# Nanobody substitutions at a helix, strand and loop surface of a TlpA family reductase

The surface covered by this nanobody lay on a TlpA family protein disulfide reductase from Ilumatobacter sp. It comprised the end of a helix, the loop and short strand that follow it, and a neighboring proline-tryptophan-proline segment, mixing hydrophobic side chains with acidic ones. Every structure and outcome described here was computed, and none came from a binding measurement.

Target sequence: MAGNALTIDAAAQGPTMVVFLAHSCPHCNAEIPVLIDWMASGGLPEGLQIMGVPTAVSRNAVNYPPDEWLAGRGWPWPVLVDESSGDGGAGTAAEAFGATAWPYLVIIGADGLVKVRATGEQTIDELTQLVSAALGT

Starting nanobody: QVQLVESGGGLVQAGGSLRLSCAASGYIFSIVVMGWYRQAPGKERELVAGILLSTGKLYYADSVKGRFTISRDNAKNTVYLQMNSLKPEDTAVYYCAARLPRAPNEKYWGQGTQVTVSS

The two are predicted to dock like this:
């Protein structure tokens, strides 16, 4: 996936949580272990895809580059590249989903429609509640 | 692709102990989490214990903390559940599970092993 429009085909892939993450953002650094704990503690439902999208990429900021940052943090999910992330700006997909701060998550239902948007750090309980609201469980 | 084989279940009196084993085989290098789940009659399947394979971090349900211990033997690709101080409410089918986040709709499950705790 690349280009000016980020398209997630939830009808072909199933429901998807897209997580926009900035390598220099302390809240993003705090949220990654929470997401991993959520998965490992049994909170992540079967069938929900997770994808990470680096954003606000800046070569002069801490934890650059984002691929090495995510690998070093133990991020286990696929990573998608958003266009125009250089110089610290938000990428095209982040802007299209309305992100104004990080971390930012979006849950897209199997029907391809955005069900949930959330900004900032989420606890395990909040992640579970967001998924329940998005997927009707 | 990944096969999980549980063993060690059985009938035990309350206060007793059992040790469950789960051997993983097949395409095992991509497993991220292994763990134990249980399902009692009429209840949902619930996590009992888990281990994050990259770090060794352990996870337990509140109902089993202090009584159950998950461990692994990297040389044998085997995960164990030591169950002590067993109670009748621990009676369930226990399932080994493996999580592969790149297999997006799947948690791989073993066949399950029955644990019955008599009062």
């Amino acid at each position: 996936m690349a280009g000016n429009a980020l398209t997630i085909d939830a009808a072909a892939q199933g429901p998807t949580m897209v997580v926009f993450l900035a390598h220099s953002c302390p809240h993003c650094n705090a949220e990654i272990p929470v997401l991993i704990d959520w998965m490992a503690s049994g909170g992540l439902p079967e069938g929900l895809q997770i994808m990470g999208v680096p954003t606000a990429v800046s070569r002069n900021a801490v934890n650059y580059p984002p691929d090495e940052w995510l690998a070093g943090r133990g991020w286990p999910w696929p990573v998608l590249v958003d266009e125009s992330s250089g110089d610290g700006g938000a990428g095209t997909a982040a802007e299209a989903f309305g992100a104004t701060a990080w971390p930012y998550l979006v849950i897209i239902g199997a029907d391809g429609l955005v069900k949930v948007r959330a900004t900032g750090e989420q606890t395990i309980d909040e992640l579970t509640q967001l998924v329940s609201a998005a997927l009707g469980t | 692709q990944v096969q999980l084989v549980e063993s060690g279940g059985g009938l035990v009196q309350a206060g007793g102990s059992l040790r469950l084993s789960c051997a993983a085989s097949g395409y095992i290098f991509s497993i991220v989490v292994m763990g134990w789940y249980r399902q009692a009659p009429g209840k949902e399947r619930e996590l009992v214990a888990g281990i994050l394979l990259s770090t060794g971090k352990l996870y337990y349900a509140d109902s089993v903390k202090g009584r159950f211990t998950i461990s692994r033997d990297n040389a044998k690709n085997t995960v164990y559940l030591q169950m002590n101080s067993l109670k009748p409410e621990d009676t369930a089918v226990y399932y080994c599970a493996a999580r592969l986040p790149r297999a997006p709709n799947e948690k791989y499950w073993g066949q399950g092993t029955q644990v019955t705790v008599s009062s």

Residues are numbered sequentially along each chain, without an antibody numbering scheme.

In the starting model, the binder's CDR2 faced the helix. L52 touched target I36, K57 formed a salt bridge with target D37, and Y59 lay across target D37, A40 and S41. CDR3 covered target M39, L44, E46, Q49, P76 and W77. In CDR1, V32 met target P76 and V33 met target A40. From the framework, L47 touched target S41 and W109 hydrogen-bonded to target E46.

## Candidate 1: R99L/N105A

In CDR3, R99 had rested against target M39 and L44 and hydrogen-bonded to the L44 backbone, while N105 only grazed target E46 and Q49. With leucine and alanine in their places, predicted affinity increased, and the pair became the running best.

L99 kept the contact with target M39. A105 settled against target L44 and formed main-chain hydrogen bonds with the backbone of G47 and L48. Either a nonpolar neighbor for the methionine or the new strand pairing could have helped, and this candidate did not separate them.

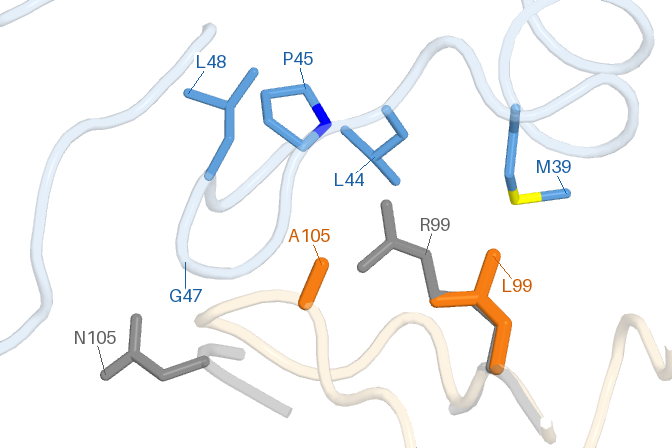
R99L/N105A near target M39, L44, G47 and L48, with the old binder laid onto the new pose, old side chains in gray, new ones in orange and target residues in blue. Here and below, any dashes link polar atoms that lie close in one sampled model; some don't hold up in repeat predictions, and the text doesn't count them.

## Candidate 2: P101I

Isoleucine replaced the CDR3 proline that touched target P76 and W77. The candidate scored above the running best and was carried forward.

I101 retained those neighbors and also reached target M39. The branched side chain probably filled this hydrophobic patch more completely.

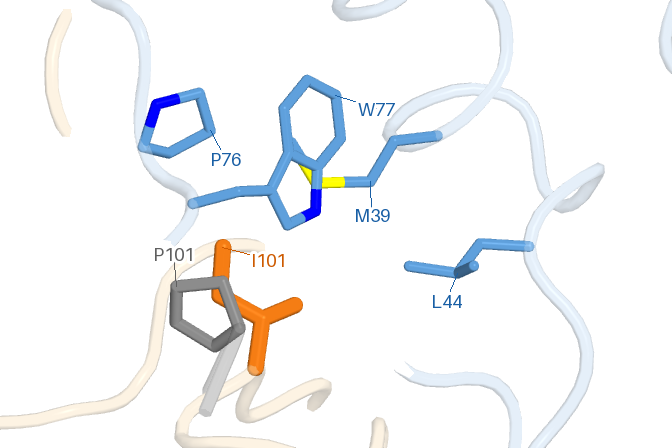
P101I beside target M39, L44, P76 and W77.

## Candidate 3: I101Y/A103P

Within CDR3, I101 had bridged target M39, P76 and W77, and A103 had leaned on target Q49. Tyrosine and proline together ranked lower and were not kept.

Y101 left target M39 and P76, lying against L44, W77 and P78 and hydrogen-bonding to the I50 backbone. P103 only skimmed target Q49 and P78. In CDR2, L52 lost target I36 and Y59 lost target S41. The larger ring or the stiffer loop may have pulled the binder away from the helix.

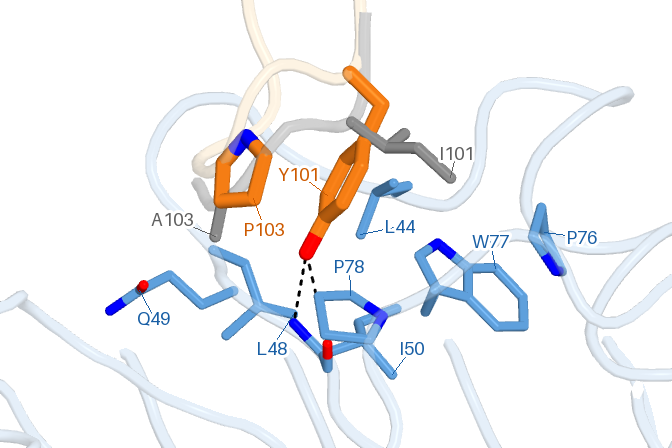
I101Y/A103P with target L44, Q49, I50, W77 and P78.

## Candidate 4: E106K

This substitution reversed the charge of a CDR3 residue that had only marginal contact with target E46. Predicted affinity was essentially unchanged, and E106 stayed.

K106 was equally peripheral, which probably explains why its charge mattered so little.

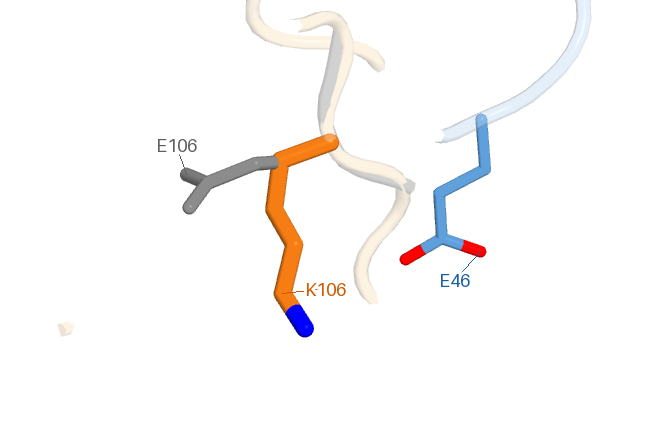
E106K next to target E46.

## Candidate 5: K107R

K107 in CDR3 lay against target E46 and hydrogen-bonded to it through its own backbone. Arginine ranked about level with the running best, so lysine was retained.

R107 preserved that backbone bond and traded the packing against target E46 for a hydrogen bond to the L44 backbone. Either positive side chain appeared to suit this acidic spot.

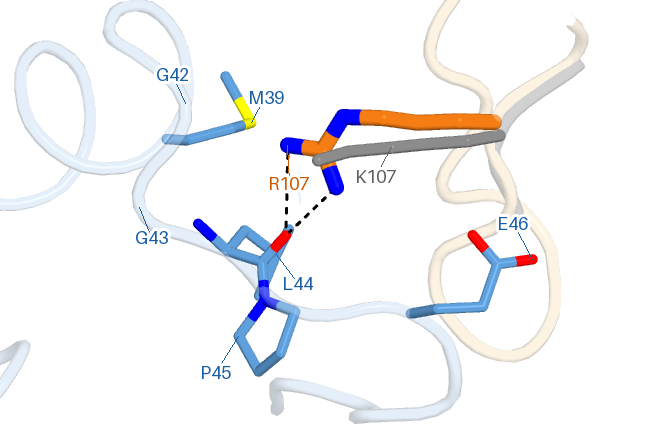
K107R along the target loop containing L44, P45 and E46.

## Candidate 6: P104F

Phenylalanine replaced the CDR3 proline seated against target G47 and Q49. The modelled interaction got much weaker, and P104 remained.

F104 touched target Q49 but not G47, and binder K107 lost its backbone bond to target E46. The compact, constrained proline probably held the loop against the strand in a way that a bulky aromatic residue could not.

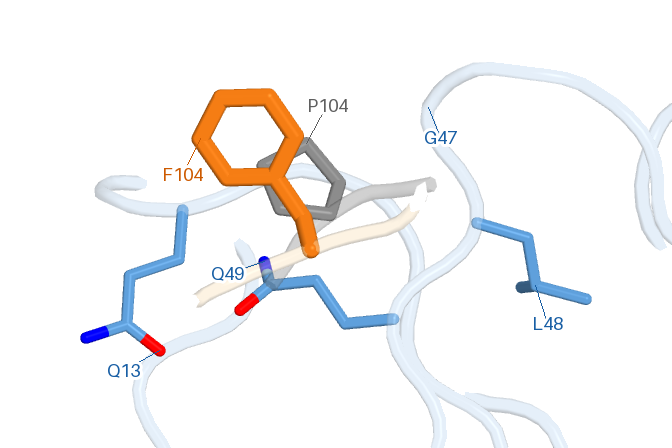
P104F with target Q13, G47, L48 and Q49.

## Candidate 7: K107E

Here glutamate took the place of the CDR3 lysine lying against target E46. Predicted affinity decreased sharply, and the substitution was dropped.

The binder could not be placed reliably, so no new contacts could be read. Repulsion from target E46 is a plausible cause, consistent with the tolerance for arginine.

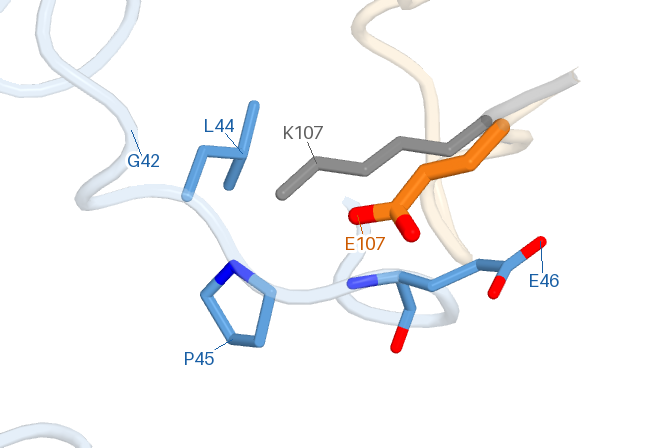
K107E laid onto the earlier design's pose, near target L44, P45 and E46.

## Candidate 8: Y59S/A105R

Y59 in CDR2 had hydrogen-bonded to target D37 and covered D37, A40 and S41. A105 in CDR3 had touched target L44 and paired with the backbone of G47 and L48. The double substitution scored far below the running best and was discarded.

No dependable binding arrangement emerged. Serine may have left the helix uncovered, or arginine may have crowded the strand, but their effects could not be separated.

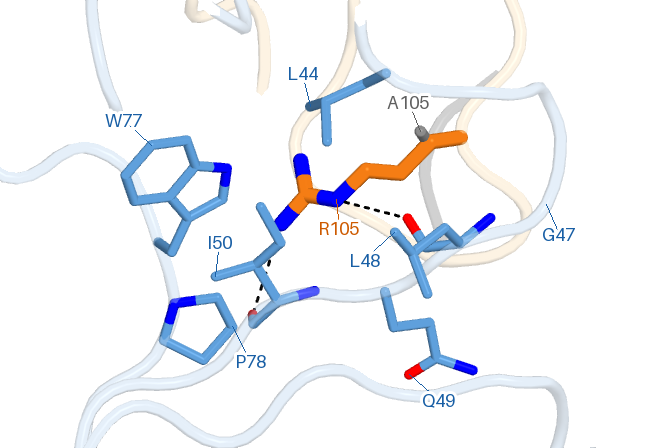
A105R among target L44, G47, L48, I50 and W77.

## Candidate 9: L52V/K107E

This candidate shortened the CDR2 leucine touching target I36 and again put glutamate in CDR3 beside target E46. It ranked far lower, leaving the running best in place.

Its position on the target was uncertain. Because K107E alone had already caused a large loss, the result said little about valine at position 52.

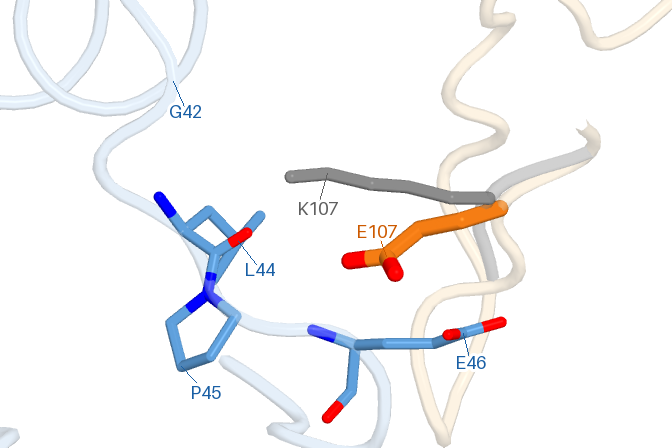
K107E from this variant, overlaid on the earlier design's pose beside target L44, P45 and E46.

## Candidate 10: L99F

L99 in CDR3 sat against target M39. Enlarging it to phenylalanine was predicted to weaken binding greatly, and leucine was kept.

F99 reached both M39 and L44 on the target. However, binder A105 lost its contact with target L44 and its backbone bond to L48, and binder Y59 lost target S41. The ring seems to have gained its contact by displacing other parts of the interface.

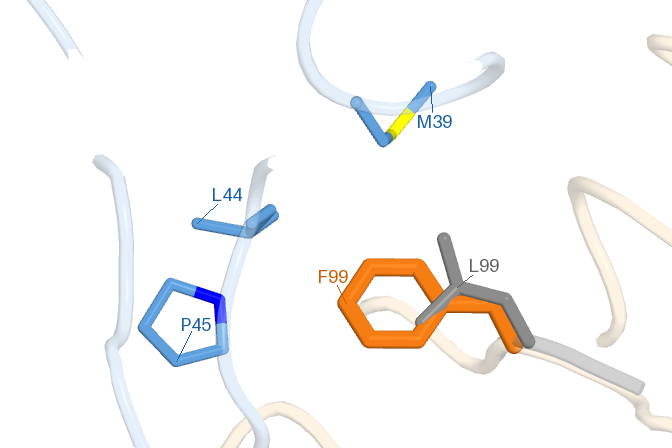
L99F against target M39, L44 and P45.

## Candidate 11: L52F/Y59I

Both substitutions lay in CDR2, where L52 met target I36 and Y59 spanned target D37, A40 and S41. The pair scored far below the running best and was set aside.

The model gave no trustworthy placement. Added bulk at position 52 and removal of the tyrosine hydroxyl that bonded to target D37 were both possible causes.

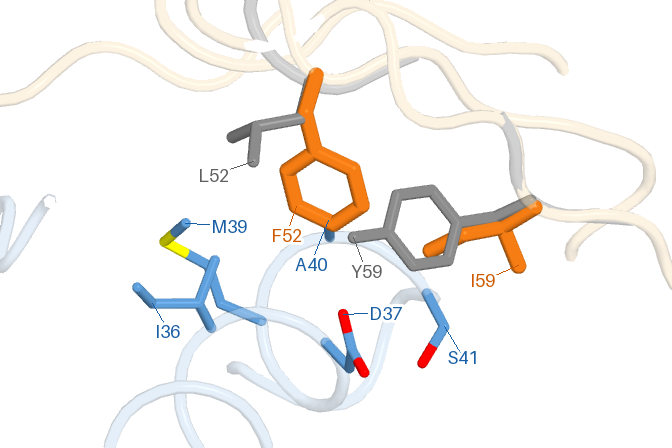
L52F/Y59I superimposed on the earlier design's pose, with target I36, D37, A40 and S41.

## Candidate 12: L52F

Phenylalanine alone now replaced the CDR2 leucine beside target I36. Predicted affinity decreased steeply, so L52 stayed.

Again the complex could not be modelled with confidence. L52F was thus sufficient for a large loss, perhaps because a rigid ring did not fit against the helix.

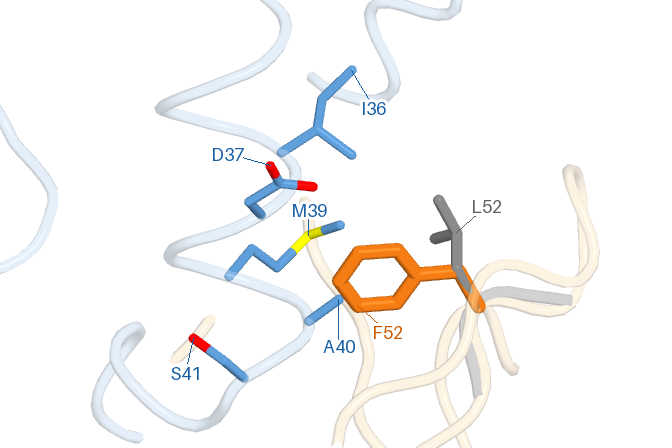
L52F laid onto the earlier design's pose, near target I36, D37 and A40.

## Candidate 13: A105N

This substitution restored the starting asparagine where CDR3 alanine had touched target L44 and paired with the G47 and L48 backbone. The modelled interaction was about as strong as before, and A105 was retained.

The pose shifted. N105 lay against target L44 and L48 and hydrogen-bonded to W77 and the L48 backbone. Binder R102 gained a backbone pairing with target P76, and binder L47 reached target G42. Binder P104 exchanged target G47 for M39, while I101 lost target M39 and W77. These changes apparently balanced. The result hinted that R99L supplied much of the gain in candidate 1, although position 101 had changed in between.

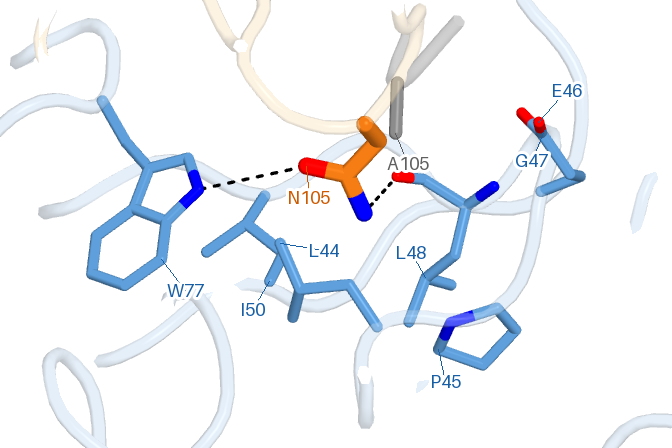
A105N with target L44, G47, L48 and W77.

## Candidate 14: A103G

Glycine removed the CDR3 methyl group at a position that leaned on target Q49. This candidate ranked higher and became the running best.

G103 only brushed target L48 and Q49, so the contacts did not explain the gain. Glycine may have let the loop turn with less strain, which would also fit the lower rank of the candidate containing proline here.

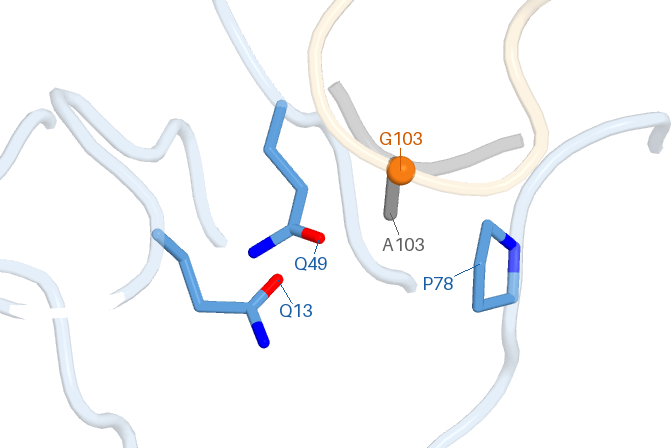
A103G near target Q13, Q49 and P78.

## Candidate 15: Y59I

Isoleucine replaced the CDR2 tyrosine that hydrogen-bonded to target D37 and also covered A40 and S41. The change was predicted to weaken binding and was not adopted.

I59 still touched target A40 and S41 but no longer engaged D37, and binder K107 lost its backbone bond to target E46. Tyrosine probably suited the helix because it offered both a broad ring and a hydroxyl for the aspartate.

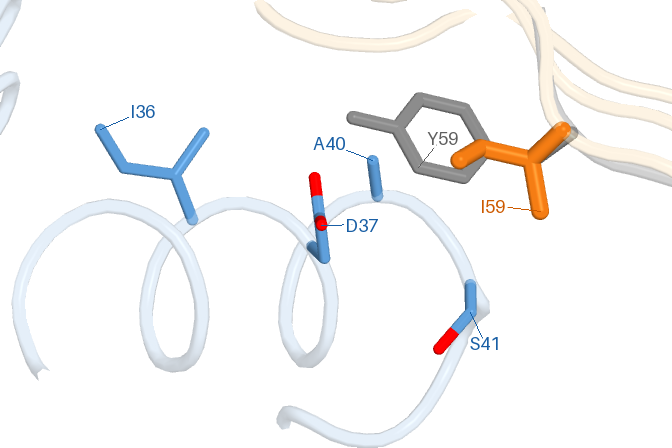
Y59I facing target I36, D37, A40 and S41.

## Candidate 16: I101V

I101 in CDR3 contacted target M39, P76 and W77. Trimming it to valine left predicted affinity about the same, and isoleucine stayed.

V101 reached the same residues, suggesting that either branched aliphatic side chain was enough for this patch.

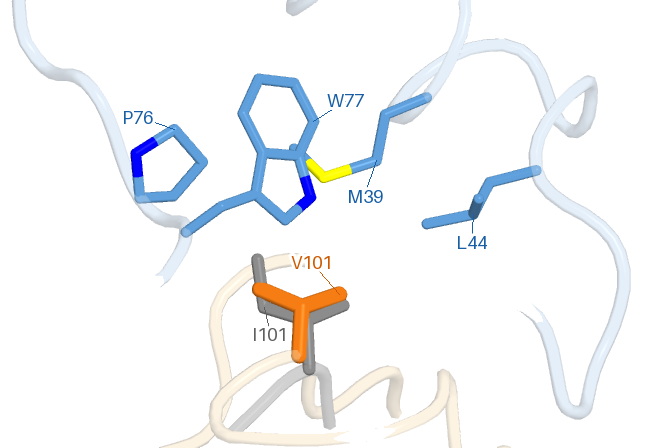
I101V beside target M39, P76 and W77.

## Candidate 17: L52Y

Tyrosine replaced the CDR2 leucine resting on target I36. The candidate ranked far lower than the running best and was not kept.

No reliable pose was obtained. As with phenylalanine, an aromatic ring was probably too bulky for the space beside the helix.

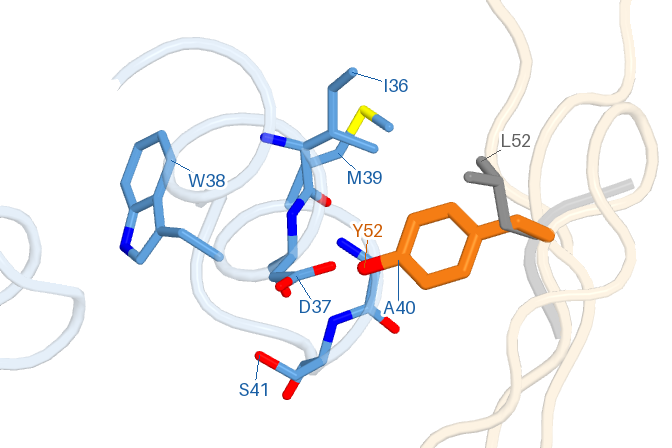
L52Y overlaid on the earlier design's pose, with target I36, D37, M39 and A40.

## The overall best: R99L/P101I/A103G/N105A

Candidate 14 was the best design overall. It scored far above the starting nanobody, its interface was predicted with confidence, and all its substitutions lay in CDR3.

Final sequence: QVQLVESGGGLVQAGGSLRLSCAASGYIFSIVVMGWYRQAPGKERELVAGILLSTGKLYYADSVKGRFTISRDNAKNTVYLQMNSLKPEDTAVYYCAALLIRGPAEKYWGQGTQVTVSS

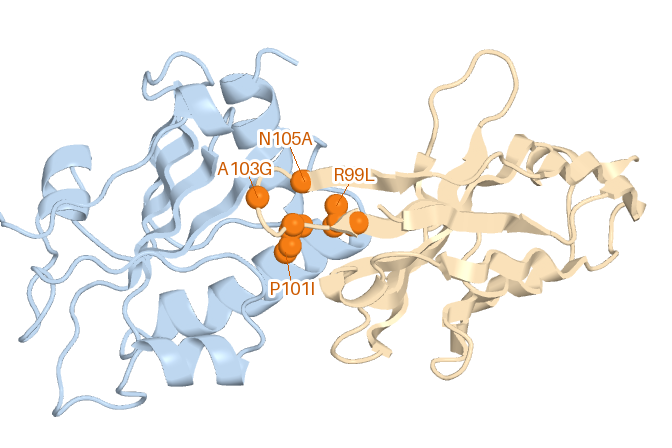
The whole final complex, with the target in pale blue, the binder in pale orange and the side chains that differ from the start as orange spheres.

## What this target wants from a binder

Along the helix, the predictions favored the original CDR2: L52 against target I36, and Y59 covering target A40 and S41 while hydrogen-bonding to D37. The salt bridge from binder K57 to target D37 persisted, as did helix contacts from binder V33 and L47, and binder V32 ended up against target M39. None of these supporting positions was varied.

At the hydrophobic patch of target M39, P76 and W77, the predictions favored moderate aliphatic side chains, with leucine at binder position 99 and isoleucine or valine at 101. Along the strand, they favored a compact turn of G103 and P104. A105 paired with the target backbone, although asparagine did about as well in a shifted pose. Beside target E46, lysine or arginine suited binder position 107, whereas the charge at 106 made little difference.

The predictions argued against aromatic rings at binder positions 52, 99 and 104, glutamate at 107, and isoleucine in place of Y59. I101Y, A103P, Y59S, A105R and L52V appeared only in lower-ranking pairs, so their individual effects remained unresolved. Overall, the models favored side chains that fitted closely while leaving CDR2 on the helix and CDR3 along the strand.